The target is a C-type lectin domain-containing protein from Onchocercidae. Its binding site combines a partly hydrophobic helix face, a neighbouring strand and several acidic side chains.

Target sequence: MRFLESENISAVKYERMCVEEDAHLVSIHSETENAFVYGLAGCERVFIGLRGQTSDRFGWLDGSRVDFKNFFPGFPLGTQYCAYMSGESMFWYTDSCFTKGCAVCKKVN

Starting minibinder, 85 residues: MERLDLDPRRLRELLDQGAEEVVEALRASSDPDARARRRLRLSENFEIELEGRRRSERGRPLIAIVARISHDGSEFLIHRRLRRR

Computed backbone of the complex, before any changes:
Amino acid sequence: MRFLESENISAVKYERMCVEEDAHLVSIHSETENAFVYGLAGCERVFIGLRGQTSDRFGWLDGSRVDFKNFFPGFPLGTQYCAYMSGESMFWYTDSCFTKGCAVCKKVN
Amino acid sequence: MERLDLDPRRLRELLDQGAEEVVEALRASSDPDARARRRLRLSENFEIELEGRRRSERGRPLIAIVARISHDGSEFLIHRRLRRR
Repeated sequence: MRFLESENISAVKYERMCVEEDAHLVSIHSETENAFVYGLAGCERVFIGLRGQTSDRFGWLDGSRVDFKNFFPGFPLGTQYCAYMSGESMFWYTDSCFTKGCAVCKKVN
Repeated sequence: MERLDLDPRRLRELLDQGAEEVVEALRASSDPDARARRRLRLSENFEIELEGRRRSERGRPLIAIVARISHDGSEFLIHRRLRRR
């Protein structure tokens, strides 16, 4: 029997799981926090709480200010409104909200 | 966020170790409703707590683990589900 197995789920489902604990998908406000979230997740595609409304406007699901960004050059892409952090590079990318990965929740303080 | 707490590899190792201990504790219990908890206090302002329980999804057994990470006034949560093949 394998000791550790995990199941990938969508960003939409993860946000619902976070909200059940009075949290949201993580917001990230510094390079230091970005590295901390990377260490917590331990997987290749880490959904974060950044959501696009338009090609030029993204916001955190927890309502905090967008005061730090770590997108890989060429991102965000305007038709892809969910964001994830690469487990390899810590850079952020966009994708549809129906792709699968892992996530970190953060409680609003 | 401080220096030791910023090593992603160390954080992942601590979480994996705690999860392993939770799984071992649940496997040692015959109670189907057992819960297992492991708490790691790294500093006054940095604590990790893992809690796990046995669950079933569509007739298949799994272990559900929630890690709660308190660090400098912020709280983070990670959900993991471990399935047997």

All structures and binding outcomes here are computed predictions, not assay results. Each design modifies the incumbent, the best so far. Residues belong to the binder unless marked as the target's.

Should valine 66 to arginine, at a strand position without steady target contact, change binding?

Result: Predicted binding improves, and this becomes the incumbent. Arg66 takes over from Arg68 in a salt bridge with target Glu21, which also gains a hydrogen bond from His79. This pairing probably suits the carboxylate better.

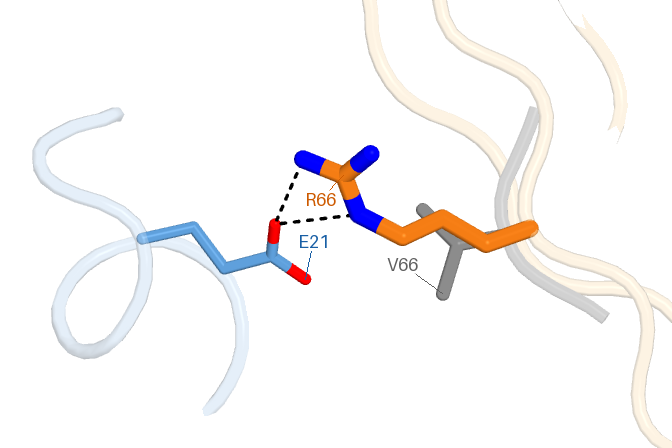
Valine 66 (gray) to arginine (orange), with target Glu21 (blue). Only one of the repeated predictions is pictured each time, with dashes for its possible hydrogen bonds; the discussion ignores those that don't recur across predictions.

Is binding increased, decreased or unchanged by leucine 6 to threonine, arginine 12 to tyrosine and arginine 80 to histidine? The originals respectively contact target Thr32, Tyr38 and Gly42, and Glu5.

Result: Decreased, in the prediction. The Thr32, Tyr38 and Glu5 contacts disappear; Tyr12 keeps target Gly42, and His80 meets target Leu4. Any of these losses could contribute.

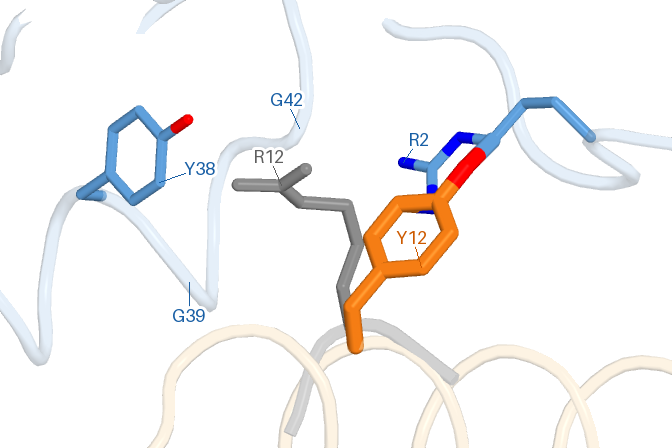
Arginine 12 to tyrosine, with target Tyr38, Gly39 and Gly42.

Would arginine 81 to proline disrupt binding? This strand residue salt-bridges target Glu7.

Result: Yes, predicted binding falls sharply. Pro81 only grazes target residues 3 to 5, and His79 loses its hydrogen bond. Lacking charge and a backbone NH, proline probably suits this pose poorly.

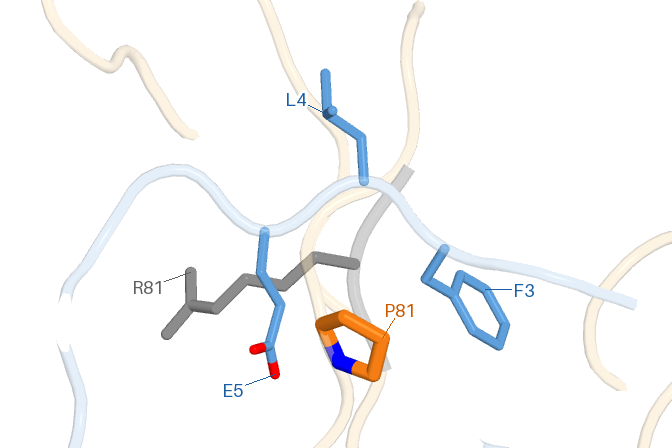
Arginine 81 to proline, old binder overlaid on the new pose, with target Phe3, Leu4 and Glu5.

Where does phenylalanine 46 to valine, at a strand position against target Phe36, leave the design?

Result: Behind the incumbent in predicted binding. Valine still touches that ring, but probably covers it less fully.

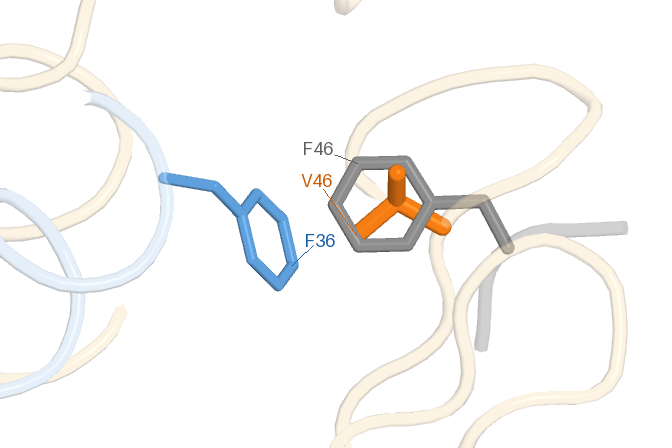
Phenylalanine 46 to valine, with target Phe36.

Does arginine 80 to histidine alone favour binding or disfavour it? This strand arginine salt-bridges target Glu5.

Result: It disfavours predicted binding. His80 rests against target Leu4, and His79 loses its bond to target Glu21. Shorter and mostly neutral, histidine apparently cannot replace the charge pairing in this incumbent.

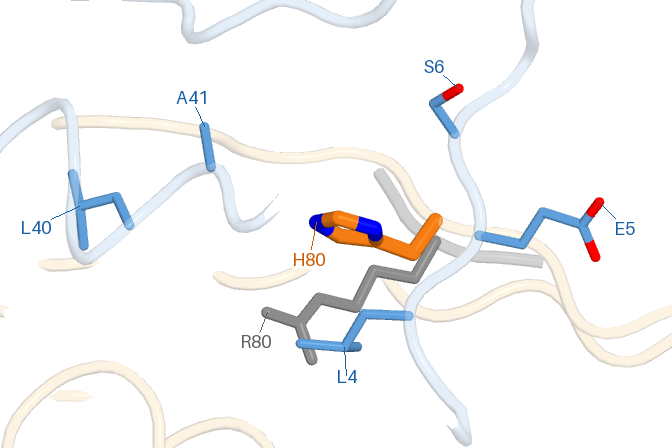
Arginine 80 to histidine, with target Leu4 and Glu5.

Should arginine 9 to glutamate, glutamate 24 to arginine and leucine 77 to isoleucine change binding? The two helix residues lack steady contacts; Leu77 touches target Glu21 and Cys105.

Result: Predicted binding improves, and all three carry forward. Glu9 salt-bridges target Arg2, while Ile77 keeps the backbone bond to target Cys105. The new charge pair or isoleucine's preference for strands may help, though neither is isolated.

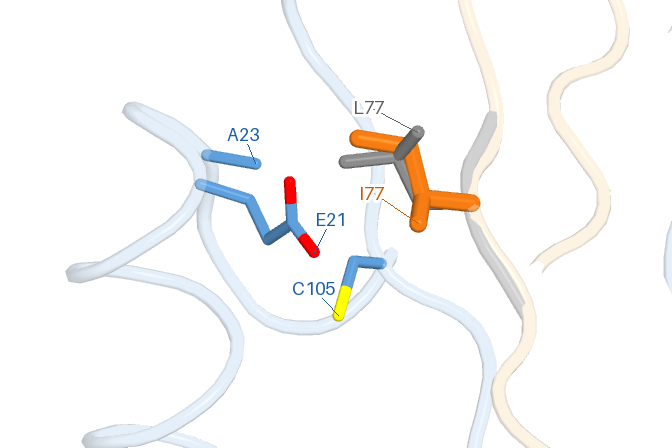
Leucine 77 to isoleucine, with target Glu21, Ala23 and Cys105.

Is binding increased, decreased or unchanged by glutamate 13 to arginine, where the helix grazes target Arg2?

Result: Essentially unchanged in the prediction, so the incumbent stays. Arg13 makes no steady contact, suggesting a peripheral position.

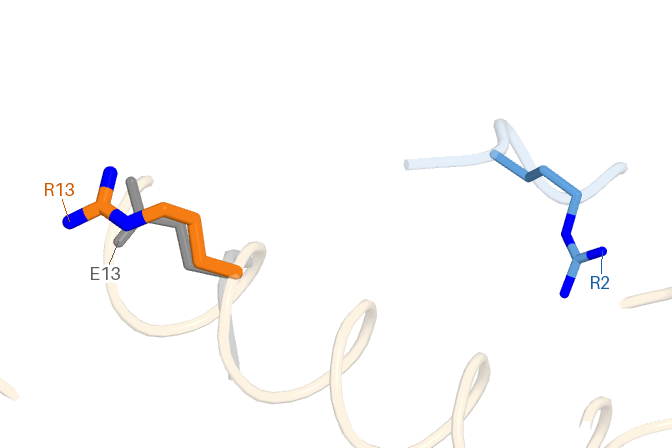
Glutamate 13 to arginine, with target Arg2.

Would arginine 58 to alanine, phenylalanine 76 to tyrosine and histidine 79 to proline disrupt binding? Loop residue Arg58 lacks steady contacts, Phe76 nestles among target Val26, Phe36, Leu40 and Val104, and His79 contacts target Met17 and Glu21.

Result: No, predicted binding looks undisturbed; the incumbent stays. Tyr76 keeps the packing and hydrogen-bonds to target Glu33. Pro79 trades the Glu21 bond for contact with target Tyr14 and Cys105. Gains and losses may cancel.

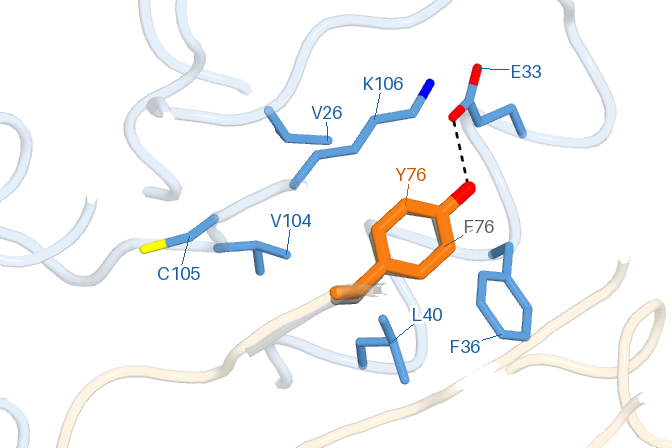
Phenylalanine 76 to tyrosine, with target Glu33, Phe36 and Leu40.

Where do glutamate 13 to arginine, phenylalanine 76 to tyrosine and arginine 80 to serine leave the design? Glu13 and Phe76 sit as before; Arg80 now touches target Met1, Leu4, Ser6 and Ala41.

Result: Level in predicted binding, and not adopted. Tyr76 again bonds to target Glu33, while Ser80 bonds to target Glu5's backbone, perhaps compensating for arginine's lost contacts.

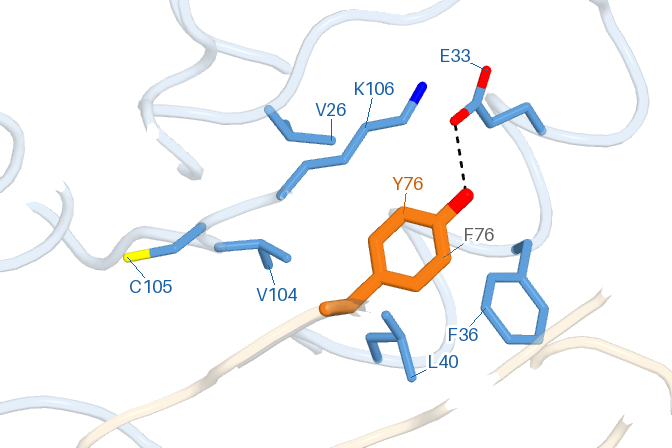
Phenylalanine 76 to tyrosine, with target Val26, Glu33 and Val104.

Do leucine 6 to histidine, leucine 11 to lysine and arginine 80 to tyrosine favour binding or disfavour it? Leu6 grazes target Thr32, Leu11 covers target Phe36, Gly39 and Leu40, and Arg80 sits as before.

Result: They disfavour predicted binding. Lys11 loses target Leu40 and Arg12 loses target Tyr38, although Tyr80 finds a backbone bond. Charge against the hydrophobic helix face is one plausible cost.

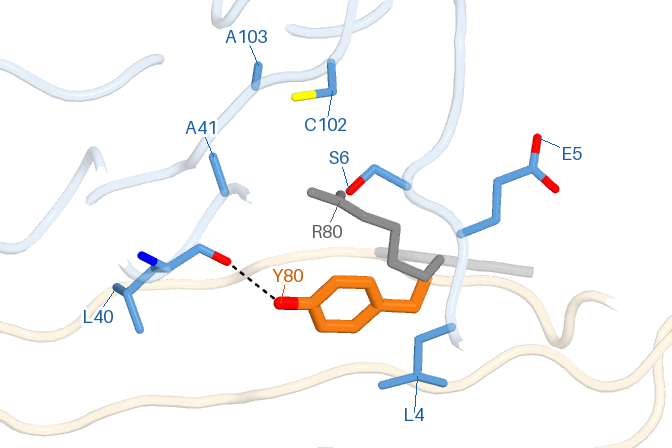
Arginine 80 to tyrosine, with target Leu4, Glu5 and Leu40.

Should arginine 81 to proline change binding in this incumbent? Arg81 pairs backbones with target Glu5 and salt-bridges target Glu7.

Result: Predicted binding becomes much worse. Pro81 touches target Phe3 but can supply neither interaction, and apparently nothing here compensates.

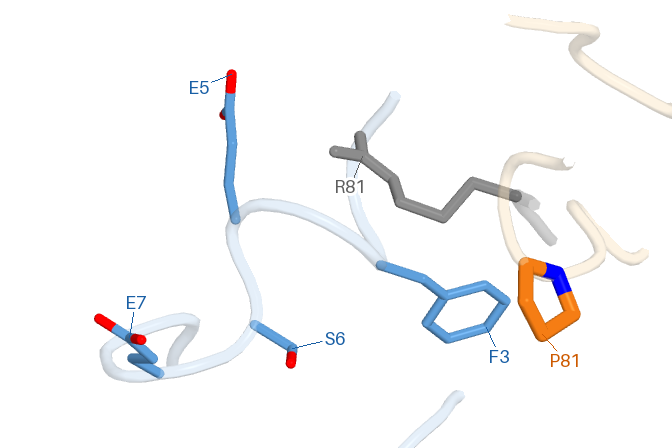
Arginine 81 to proline, with target Phe3, Glu5 and Glu7.

Is binding increased, decreased or unchanged by glutamate 57 to leucine, arginine 81 to proline and arginine 83 to proline? Strand residue Glu57 lacks steady contacts, Arg81 holds target Glu5 and Glu7, and Arg83 salt-bridges target Glu5.

Result: Increased, in the prediction, and all three carry forward. The pose shifts: Leu57 meets target Met17, Met1 reaches target Thr32 and Glu33, and Pro8 reaches target Met90. The new prolines scarcely engage. Fresh packing may make the arginine contacts dispensable, showing how a substitution's cost can depend on its companions.

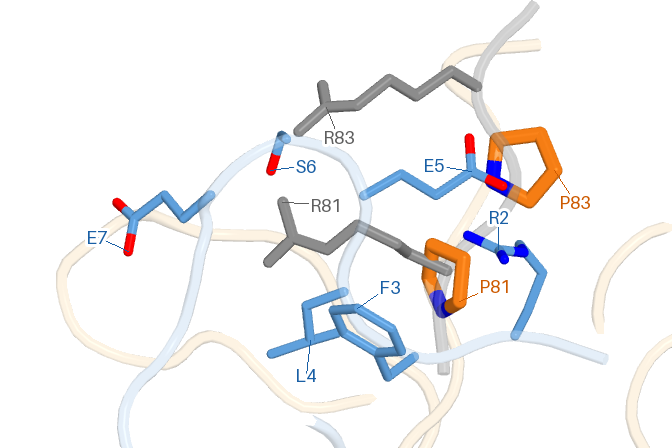
Arginines 81 and 83 to proline, with target residues Arg2 through Glu7.

Would leucine 11 to proline, phenylalanine 46 to tyrosine and leucine 57 to glutamine disrupt binding? The originals touch target Ala35, Phe36 and Met17, respectively.

Result: Yes, predicted binding drops steeply. The pose shifts, Pro11 meets target Gly39 and Leu40, Tyr46 retains its partner, and Gln57 disengages. Helix distortion by proline and lost hydrophobic packing are both plausible causes.

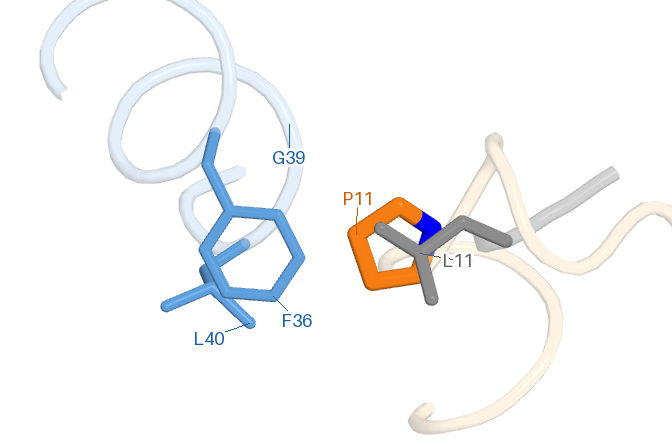
Leucine 11 to proline, old binder overlaid on the new pose, with target Phe36, Gly39 and Leu40.

Where do glutamate 2 to glutamine, leucine 15 to arginine and arginine 80 to alanine leave the design? Helix residue Leu15 covers target Phe36, Gly39 and Leu40; the others only brush the target.

Result: Far behind in predicted binding. In a shifted pose, Arg15 bonds to the backbone of target Leu40 and Ala41 but leaves target Phe36. Those bonds may not repay the lost nonpolar contact.

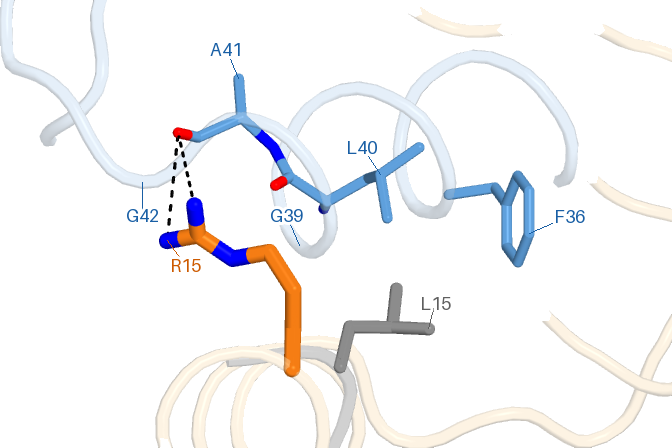
Leucine 15 to arginine, with target Phe36, Leu40 and Ala41.

Do arginine 55 to glutamate, alanine 64 to methionine and glutamate 75 to histidine favour binding or disfavour it? On the strands, Arg55 salt-bridges target Glu20 and Glu21, Ala64 grazes the latter, and Glu75 pairs backbones with target Lys107.

Result: They strongly disfavour predicted binding. The pose shifts; His75 preserves the pairing, but Glu55 and Met64 lack steady contacts. Charge reversal beside the acidic patch is the likeliest explanation.

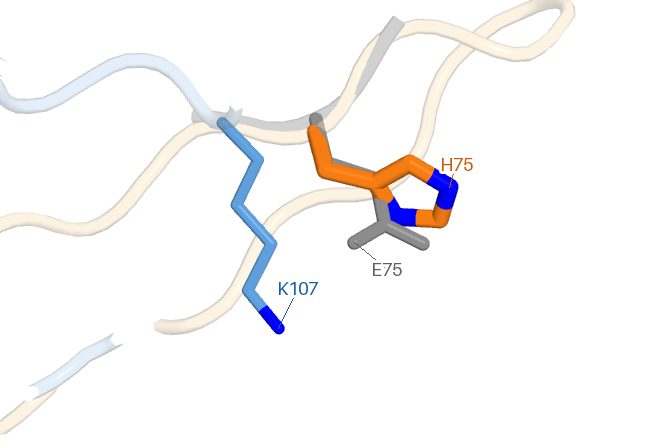
Glutamate 75 to histidine, with target Lys107.

Should proline 8 to methionine change binding? This helix residue lies against target Tyr38 and Met90.

Result: Predicted binding becomes much worse. Met8 merely brushes target Ala35, and Glu9 loses its hydrogen bond to target Tyr38. Proline's compact ring probably fits here and helps position its neighbour.

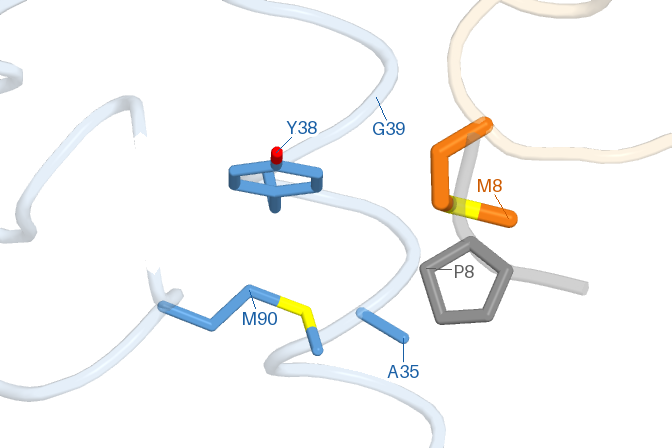
Proline 8 to methionine, with target Ala35, Tyr38 and Met90.

Is binding increased, decreased or unchanged by arginine 12 to leucine, leucine 15 to tyrosine and glutamate 75 to aspartate? Arg12 and Leu15 line the target helix, Arg12 also bonds to target Gly87, and Glu75 holds target Lys107.

Result: Greatly decreased, in the prediction. The pose shifts, Leu12 only grazes target Gly39, Tyr15 disengages, and Asp75 keeps just the backbone bond. Weakened packing between the helices probably contributes.

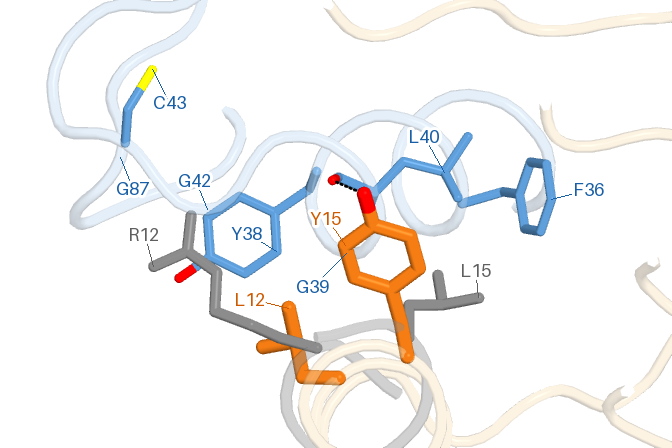
Arginine 12 to leucine and leucine 15 to tyrosine, with target Phe36, Tyr38, Gly39 and Gly87.

Would phenylalanine 46 to alanine, leucine 62 to alanine and isoleucine 77 to leucine disrupt binding? Phe46 touches target Phe36, Leu62 grazes target Leu4 and Met17, and Ile77 contacts target Glu21, Cys105 and Lys107.

Result: Yes, predicted binding falls sharply. Neither alanine makes steady contact, and Leu77 keeps the backbone bond but packs only against target Glu21. Losing the phenylalanine ring probably matters, as valine there also suggests.

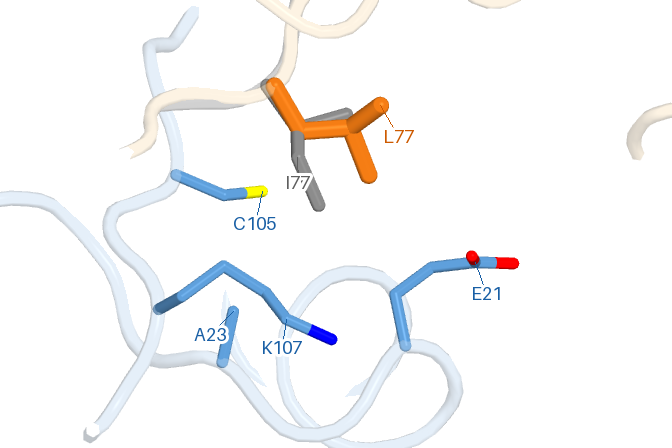
Isoleucine 77 to leucine, with target Glu21, Cys105 and Lys107.

The best design overall is the twelfth, far ahead of the start in predicted binding and with a confidently modelled interface. It carries Glu9, Arg24, Leu57, Arg66, Ile77, Pro81 and Pro83.

Final sequence: MERLDLDPERLRELLDQGAEEVVRALRASSDPDARARRRLRLSENFEIELEGRRRSLRGRPLIAIRARISHDGSEFIIHRPLPRR

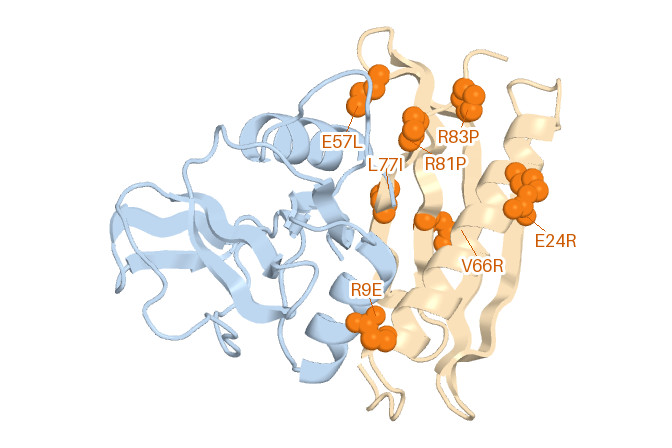
The final complex, with the target pale blue, the binder pale orange and side chains that differ from the start as orange spheres.

The predictions favour hydrophobic cover for the target helix around Ala35, Phe36 and Leu40, supplied by binder Leu11, Leu15, Phe46 and Phe76, with tyrosine apparently tolerated at 76. Around target Tyr38 they favour compact Pro8, accompanied by hydrogen-bonding Glu9 and Arg12. Binder positions 75 and 77 pair backbones with target Lys107 and Cys105, so strand-forming residues suit them. Target Glu20 and Glu21 call for arginine, finally provided at binder positions 53 and 55, and target Met17 suits a nonpolar partner at 57.

The predictions argue against shrinking Phe46 or exchanging Pro8 for a long, flexible side chain. Less directly, since those substitutions come in groups, they discourage charge at 11 or 15, proline at 11 and an acid at 55. Proline at 81 is costly alone and appears acceptable only when accompanying substitutions support a different pose.